# Reading the interface between a minibinder and a DUF4399 protein

The starting design is a helical minibinder of 80 residues, set against a mostly loop-built surface of a bacterial DUF4399 domain-containing protein.

Target sequence: MFARTITAFTLALAGPLAAQQTAAPEGAEVYFVEPADGATVSSPVRVVFGLSGMGVAPAGTEADGTGHHHLLIDRPPFGEGAEGETSEPLPADDNHVHFGGGQTETSVELEPGDHTLQLVLGDWSHIPHDPPVTSEVITITVE

Starting design: QKFREVQARFLEGLTEEKLERVLRYLRSVLKERGLEVSYEVLRSFSPEEIVEFFFYGSDRGEDYEERMEYFKEKVEEALQ

The two are predicted to dock like this:
């Protein structure tokens, strides 16, 4: 039943709503279970995500203290890249991989050489929490 | 489809605030793929379509590129 009248959409343009971010719980930490910083690995690279102080929920699910992992591959440390990135939707490309199904691991194909990896948590709408929940950047060598 | 139940619940609870967040995301994703569009163009789709597109871009799994290309094609058609 679509009582979802088109006229309701015009009220959603307010800038203040776009600036509000989901609060991160105190003590929230995201980290790599695998690979270890400095590891030499083969492709596809198995990546196992960790999360402490929060729960994993799929995208589109609004529940306090939850989020889902985003994997940054070969990007500057989060907050040091694109202007405003810590309050904008996380990108969805080969270097910013969304795990909106609530996955806690993946395999990624990477070319031989050195790569950096970082995890960033996104809220239900793919926007980082406030403050951002990010892992350390790790460097791996793919052979 | 892995998001089917989540998607249905999200559509049932869709508010103006949630829709705004969804449209911000969709516009951002299209920009990354070389297509800059107004919110007016995105609003020309039904709420059901908008929510479907949101979940297409929410998980980099199997068929992701197919789904994102379909989304982009639909928006390009709306620009005609």

All structures and outcomes here are computed, and none has been tested in the laboratory.

Binder helix 1 lies over target P58, G60, G100 and G101. Helix 2 runs from target W124 to P89 and P91, forming salt bridges with target E62, D123 and E88. Helix 4 and the following loop meet target H126 and the stretch from D93 to Q103, while helix 5 reaches target A92. Each variant is made from the current lead, initially this design, and compared with it.

## Helix 2 and the neighboring contacts

Binder S28 in helix 2 rests on target P89, while S44 in helix 3 has no lasting target contact. What do S28V and S44T do?

Prediction: The modelled interaction gets stronger, and this variant becomes the current lead. V28 still meets target P89, and T44 stays out of contact. Binder E32 gains packing on target A92, while Y25 loses its hydrogen bond to target H98. Valine plausibly suits the nonpolar proline ring better, though neither substitution is tested alone.

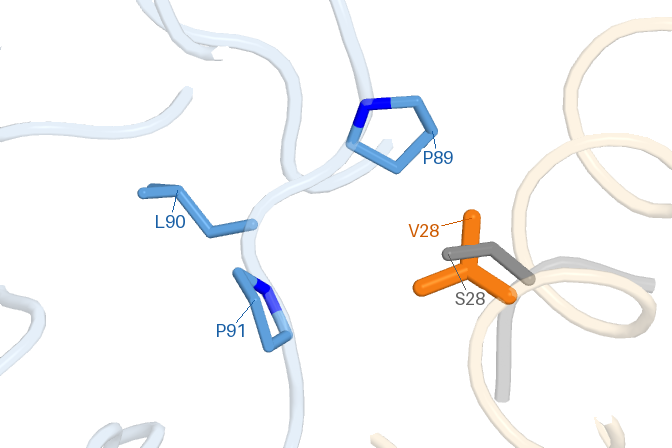
S28V beside target P89, L90 and P91, with the old side chain gray, the new one orange and target residues blue. In every panel, a dashed line is a polar contact in that particular model; the text goes by what most predictions agree on, which may be fewer bonds.

Binder V6 in helix 1 touches target P58 and G60, and F54 in helix 4 lies against target S125 and H126. How do V6A and F54M fare?

Prediction: A large predicted loss. A6 loses contact, M54 only grazes the target, and binder F3 and D59 let go of target G100. A shorter side chain and a missing ring probably both leave gaps.

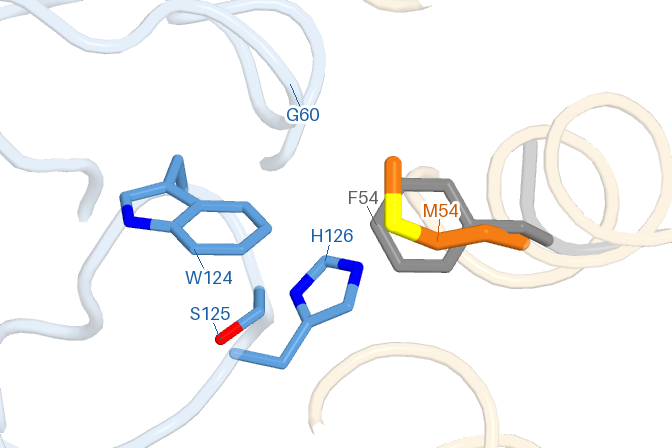
F54M near target G60, W124, S125 and H126.

Binder Y25 in helix 2 sits among target P89, H98 and H126. What happens when Y25F removes its hydroxyl?

Prediction: The substitution is predicted to be tolerated, and the current lead stays. F25 keeps the same neighbors, suggesting that the ring does the packing. Binder D59 loses its hydrogen bond to target G100.

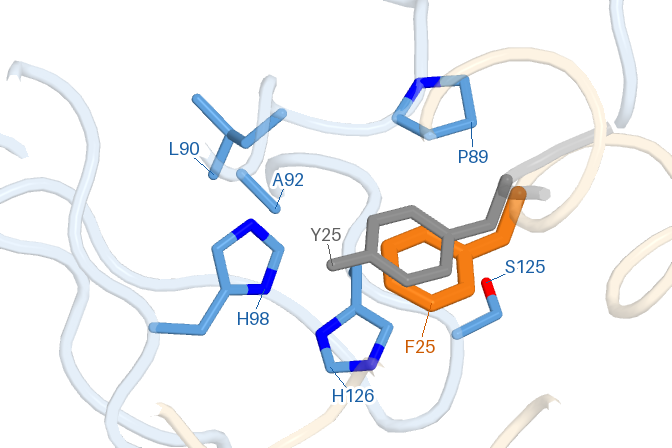
Y25F among target P89, H98 and H126.

Binder V6 touches target P58 and G60. E32 in helix 2 contacts target P91 and A92, hydrogen bonds to the A92 backbone and lies near target D93. What follows from V6I with E32S?

Prediction: A predicted gain, and both substitutions are carried forward. I6 keeps valine's partners, S32 only brushes the target, and binder Y64 loses its hydrogen bond to target A92. Fuller packing at position 6 or relief of the repulsion between acids could be responsible.

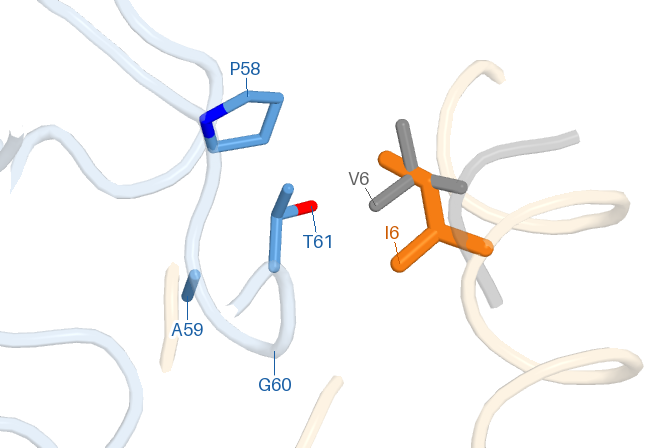
V6I beside target P58, A59, G60 and T61.

## Around the target's glycines and histidines

Binder F3 in helix 1 covers target G100 and G101. D59, in the loop after helix 4, hydrogen bonds to their backbone and to target Q103. What comes of F3L with D59K?

Prediction: The modelled interaction gets weaker. Neither new residue holds a target contact, and binder S58 and R60 lose hydrogen bonds to the target backbone. Leucine may cover glycines less well than a flat ring, and the lysine side chain cannot accept hydrogen bonds as aspartate does.

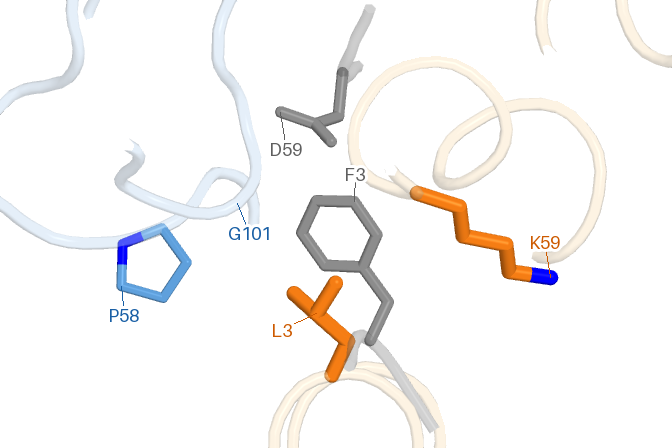
D59K and F3L near target P58 and G101, with the old binder laid onto the new pose.

Binder K18 in helix 2 forms a salt bridge with target E62 and leans on target W124, while D59 bonds to target G100, G101 and Q103. K18R and D59E preserve both charges, so what is their effect?

Prediction: The pair is predicted to be damaging. R18 retains lysine's contacts, while E59 keeps target G101 and Q103 but releases G100. Altered side chain shape may matter, but this variant cannot show at which position.

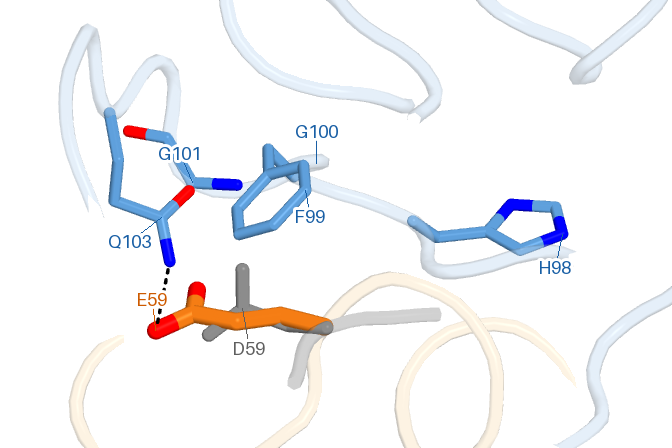
D59E beside target G100, G101 and Q103.

In the current lead, binder Y25 again hydrogen bonds to target H98, besides touching P89, H98 and H126. What does Y25F do in this setting?

Prediction: It is predicted to be advantageous and joins the current lead. F25 keeps the packing without the hydrogen bond. The contacts do not explain why this substitution, neutral earlier, now helps; its value seems to depend on the surrounding sequence.

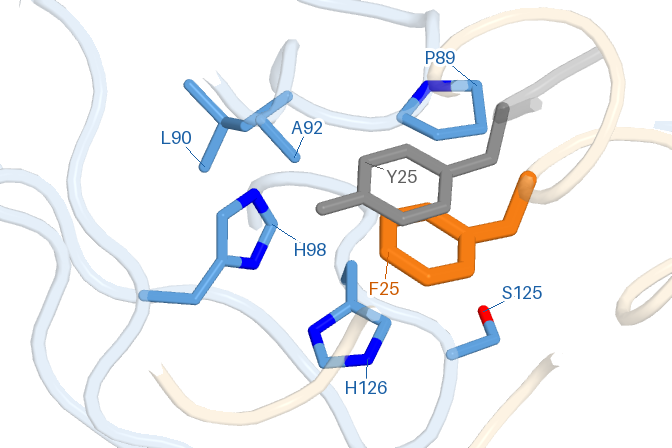
Y25F with target P89, A92, H98 and H126.

Binder F10 in helix 1 rests against target G60 and W124. How does F10R change things?

Prediction: The modelled interaction weakens. R10 finds no stable partner, and although binder L11 and V22 now reach target W124, F3 leaves the target glycines and I6 leaves target P58. A flexible, charged side chain is probably a poor replacement for a ring against tryptophan.

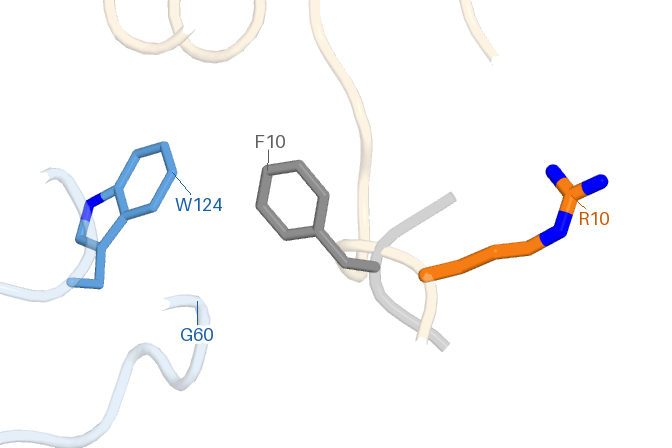
F10R near target G60 and W124.

Binder S58, at the end of helix 4, hydrogen bonds to target H126 and, backbone to backbone, to target G100. What does S58L bring?

Prediction: A predicted loss. L58 contacts target A59, G100 and G101, and its backbone bonds to G101 and Q103 instead. The bond to target H126 disappears, and binder F54 loses target W124 and S125. The bulkier side chain seems to push this segment out of register.

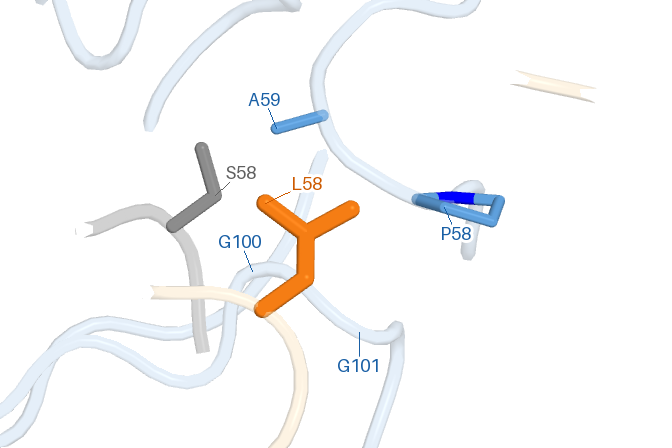
S58L near target P58, A59, G100 and G101, with the old binder superimposed on the new pose.

## The binder loop and its flanking helices

Binder Y64 in helix 5 has regained its hydrogen bond to the target A92 backbone in the current lead. What is the effect of Y64M?

Prediction: The modelled interaction gets much weaker. M64 makes no lasting contact and the binder shifts, breaking the K18 salt bridge to target E62 and the S58 bond to target G100. Tyrosine may steady the pose through its ring as well as its hydroxyl, since an earlier lead managed without the hydrogen bond.

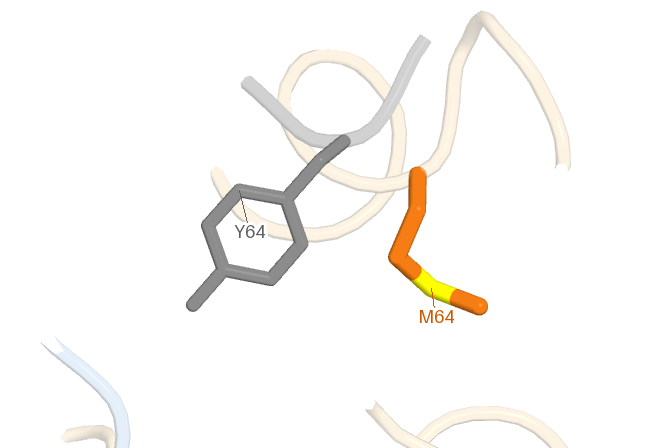
Y64M, with the old binder laid onto the new pose and no target residue close enough to draw.

Binder P47 in helix 4 has no regular target partner, whereas D59 engages target G100, G101 and Q103. Where do P47K and D59E leave the design?

Prediction: About level with the current lead, which is retained. K47 stays off the target, and E59 gives up the glycines while bonding to and resting on target Q103. That contact may offset the loss.

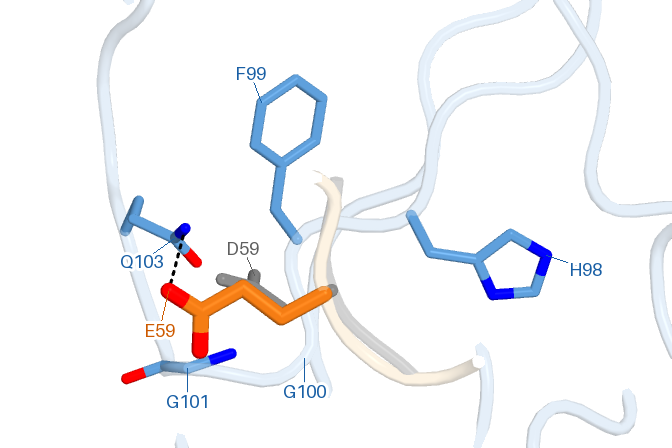
D59E alongside target H98, F99, G100, G101 and Q103.

Binder G57 in helix 4 only skims target A92 and H98. What does the added methyl of G57A do?

Prediction: No appreciable change, so glycine stays. A57 scarcely reaches target H98, and binder S32 gains a hydrogen bond to the target A92 backbone. The methyl apparently fits but adds little contact.

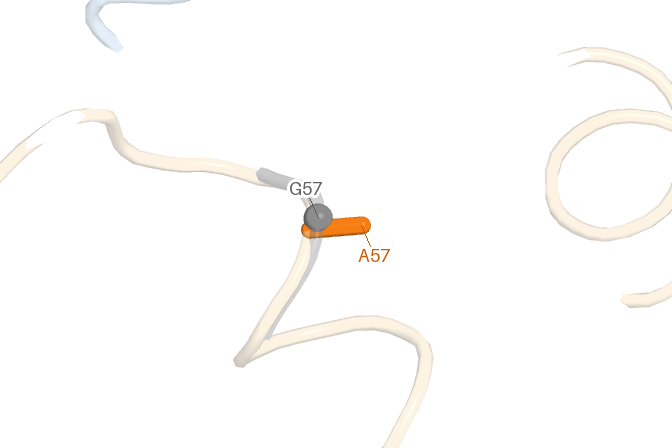
G57A, with no target residue near enough to show.

Binder D59 bonds to target Q103 and the backbone of G100 and G101. How does D59E fare alone?

Prediction: It is predicted to be tolerated, but is not adopted. E59 again trades the glycines for packing on target Q103, keeping that hydrogen bond. This casts suspicion on K18R in the earlier pair, although that variant came from a different lead.

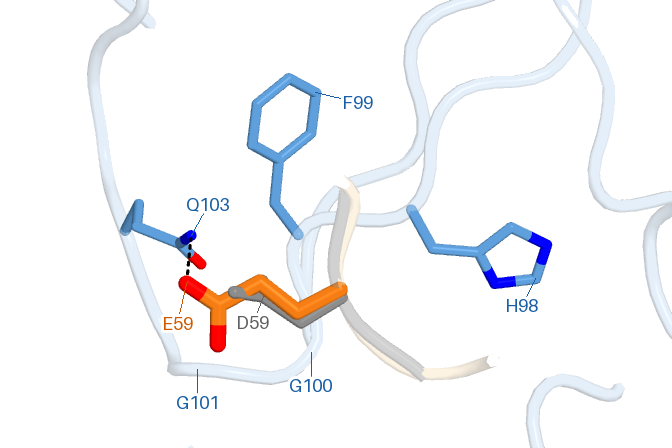
D59E near target G100, G101 and Q103.

Binder R9 in helix 1 lacks a persistent target contact. What if R9E reverses its charge while D59E lengthens the acid facing target G100, G101 and Q103?

Prediction: The modelled interaction is essentially unchanged, and neither substitution is kept. E9 finds no partner, and E59 settles on target Q103. The charge at position 9 seems to matter little.

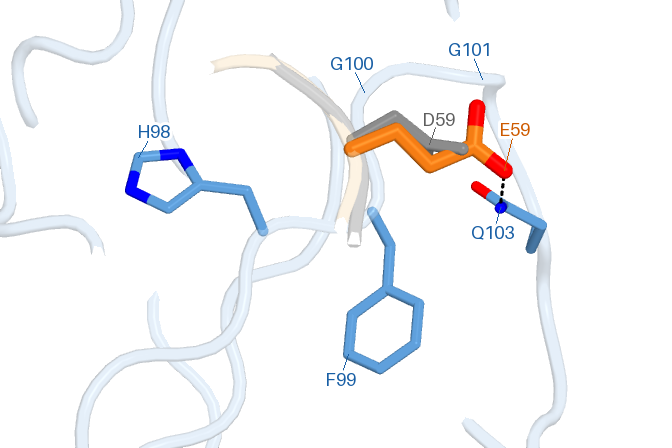
D59E facing target F99, G100, G101 and Q103.

Neither binder R9 nor I50, in helix 4, keeps contact with the target. What results from R9E with I50L?

Prediction: A neutral result that leaves the current lead in place. Both new residues remain out of contact, which probably explains it, though binder S32 picks up a hydrogen bond to target A92.

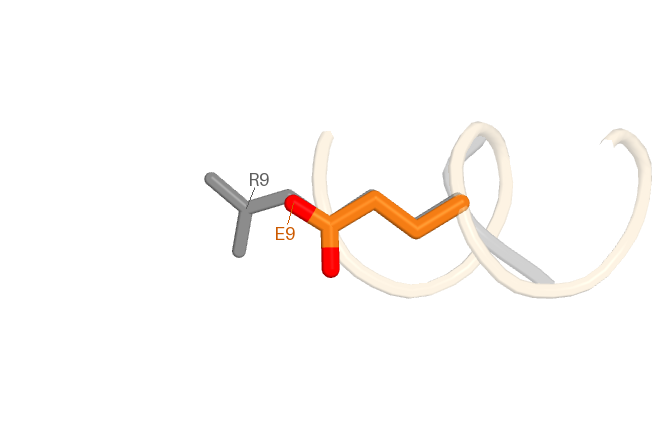
R9E, with no target residue within drawing range.

## Charged contacts, the proline patch and the periphery

Binder K18 pairs with target E62 and touches W124. R60, in the binder loop, pairs with target D94, touches V97 and bonds to the backbone of D93 and H98. How do K18L and R60M compare?

Prediction: They are predicted to be damaging. L18 still touches target W124, and M60 lies against target A92, D93, V97 and H98, keeping the H98 backbone bond. The salt bridges vanish, however, and binder D59 releases the target glycines. Nonpolar packing apparently cannot replace charge pairing here, though each substitution's share is unknown.

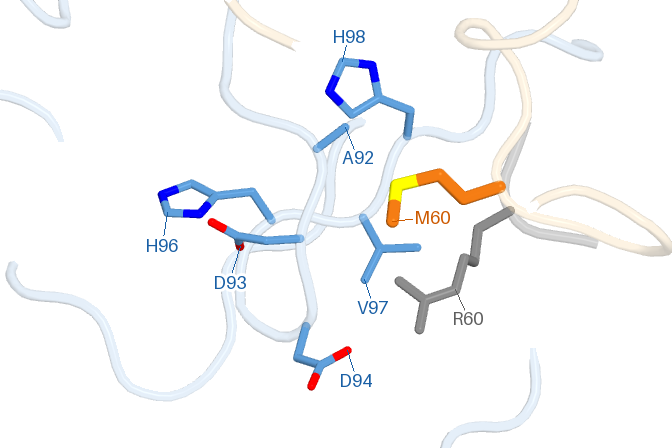
R60M among target A92, D93, D94, V97 and H98.

Binder V28 sits on target P89 and P91, while S32 lightly brushes target P91, A92 and D93. What happens with V28T and S32N?

Prediction: A predicted loss. T28 keeps only target P89, while N32 reaches P91 and bonds to the A92 backbone. Threonine's hydroxyl may suit the prolines less well than valine's methyl, but asparagine could also contribute.

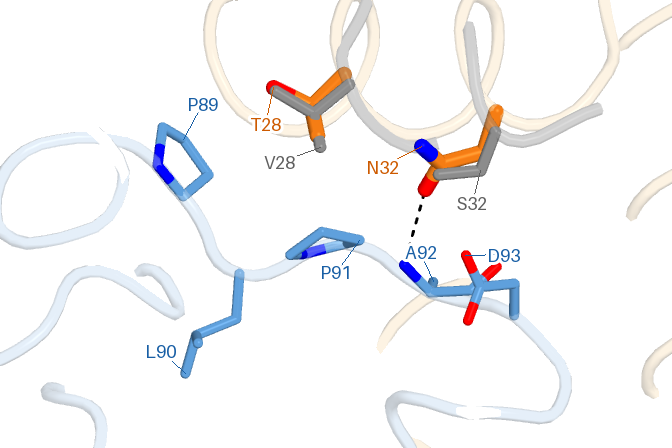
V28T and S32N beside target P89, P91, A92 and D93.

The binder's own E62, a loop residue, has no sustained target contact. What does the more rigid E62P do?

Prediction: Little changes, and the current lead stands. P62 also stays clear of the target, and the loop appears to accommodate proline.

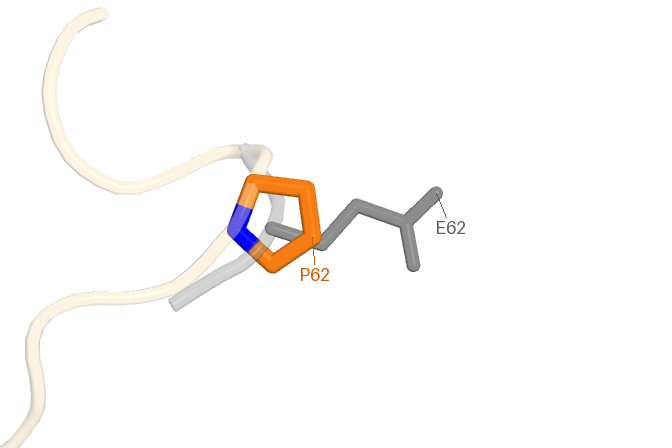
Binder E62P, with no target residue close enough to appear.

Binder Y39 in helix 3 has no stable target partner. What follows when Y39A removes its ring?

Prediction: The substitution is predicted to be tolerated and is not carried forward. A39 likewise holds no contact, suggesting that the interface does not depend on this ring.

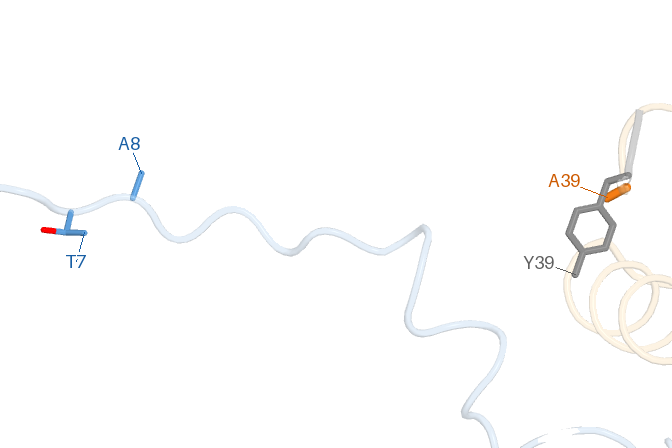
Y39A with target T7 and A8.

## What the target wants

The best design overall carries V6I, Y25F, S28V, E32S and S44T. It shows a large predicted gain over the start, and its interface is modelled with confidence.

Final design: QKFREIQARFLEGLTEEKLERVLRFLRVVLKSRGLEVSYEVLRTFSPEEIVEFFFYGSDRGEDYEERMEYFKEKVEEALQ

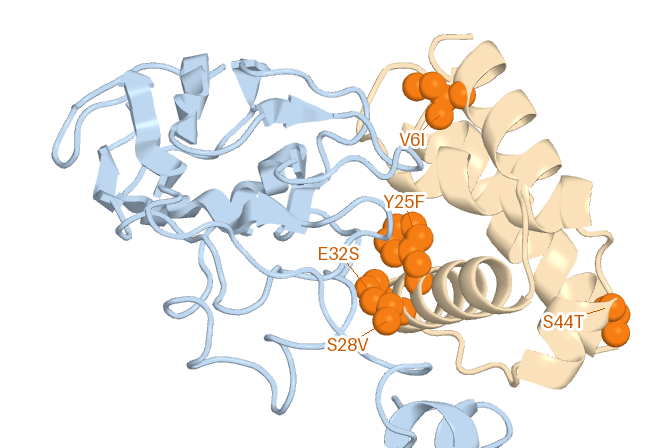
The final complex, with the target pale blue, the binder pale orange and side chains that differ from the start as orange spheres.

The predictions favor aromatic rings over the target's glycines and ring-bearing residues: binder F3 on target G100 and G101, F10 on G60 and W124, F25 among P89, H98 and H126, and F54 along W124 to H126. Branched nonpolar side chains appear to suit the target prolines, with binder I6 on P58 and V28 on P89 and P91. Several of these preferences rest on paired substitutions.

Around this packing, the favored design sets positive charges against target acids: binder K18 with E62, R60 with D94, and the unvaried R21 and R24 with D123 and E88. It also keeps small serines at binder positions 32 and 58, an acid of either length at 59, and tyrosine at 64.

The predictions argue against replacing the interface rings, shrinking position 6, making position 28 polar, putting bulk at 58 or a positive charge at 59, and trading salt bridges for nonpolar contact. Binder positions 9, 39, 47, 50 and 62 tolerate the substitutions tried but offer no predicted gain.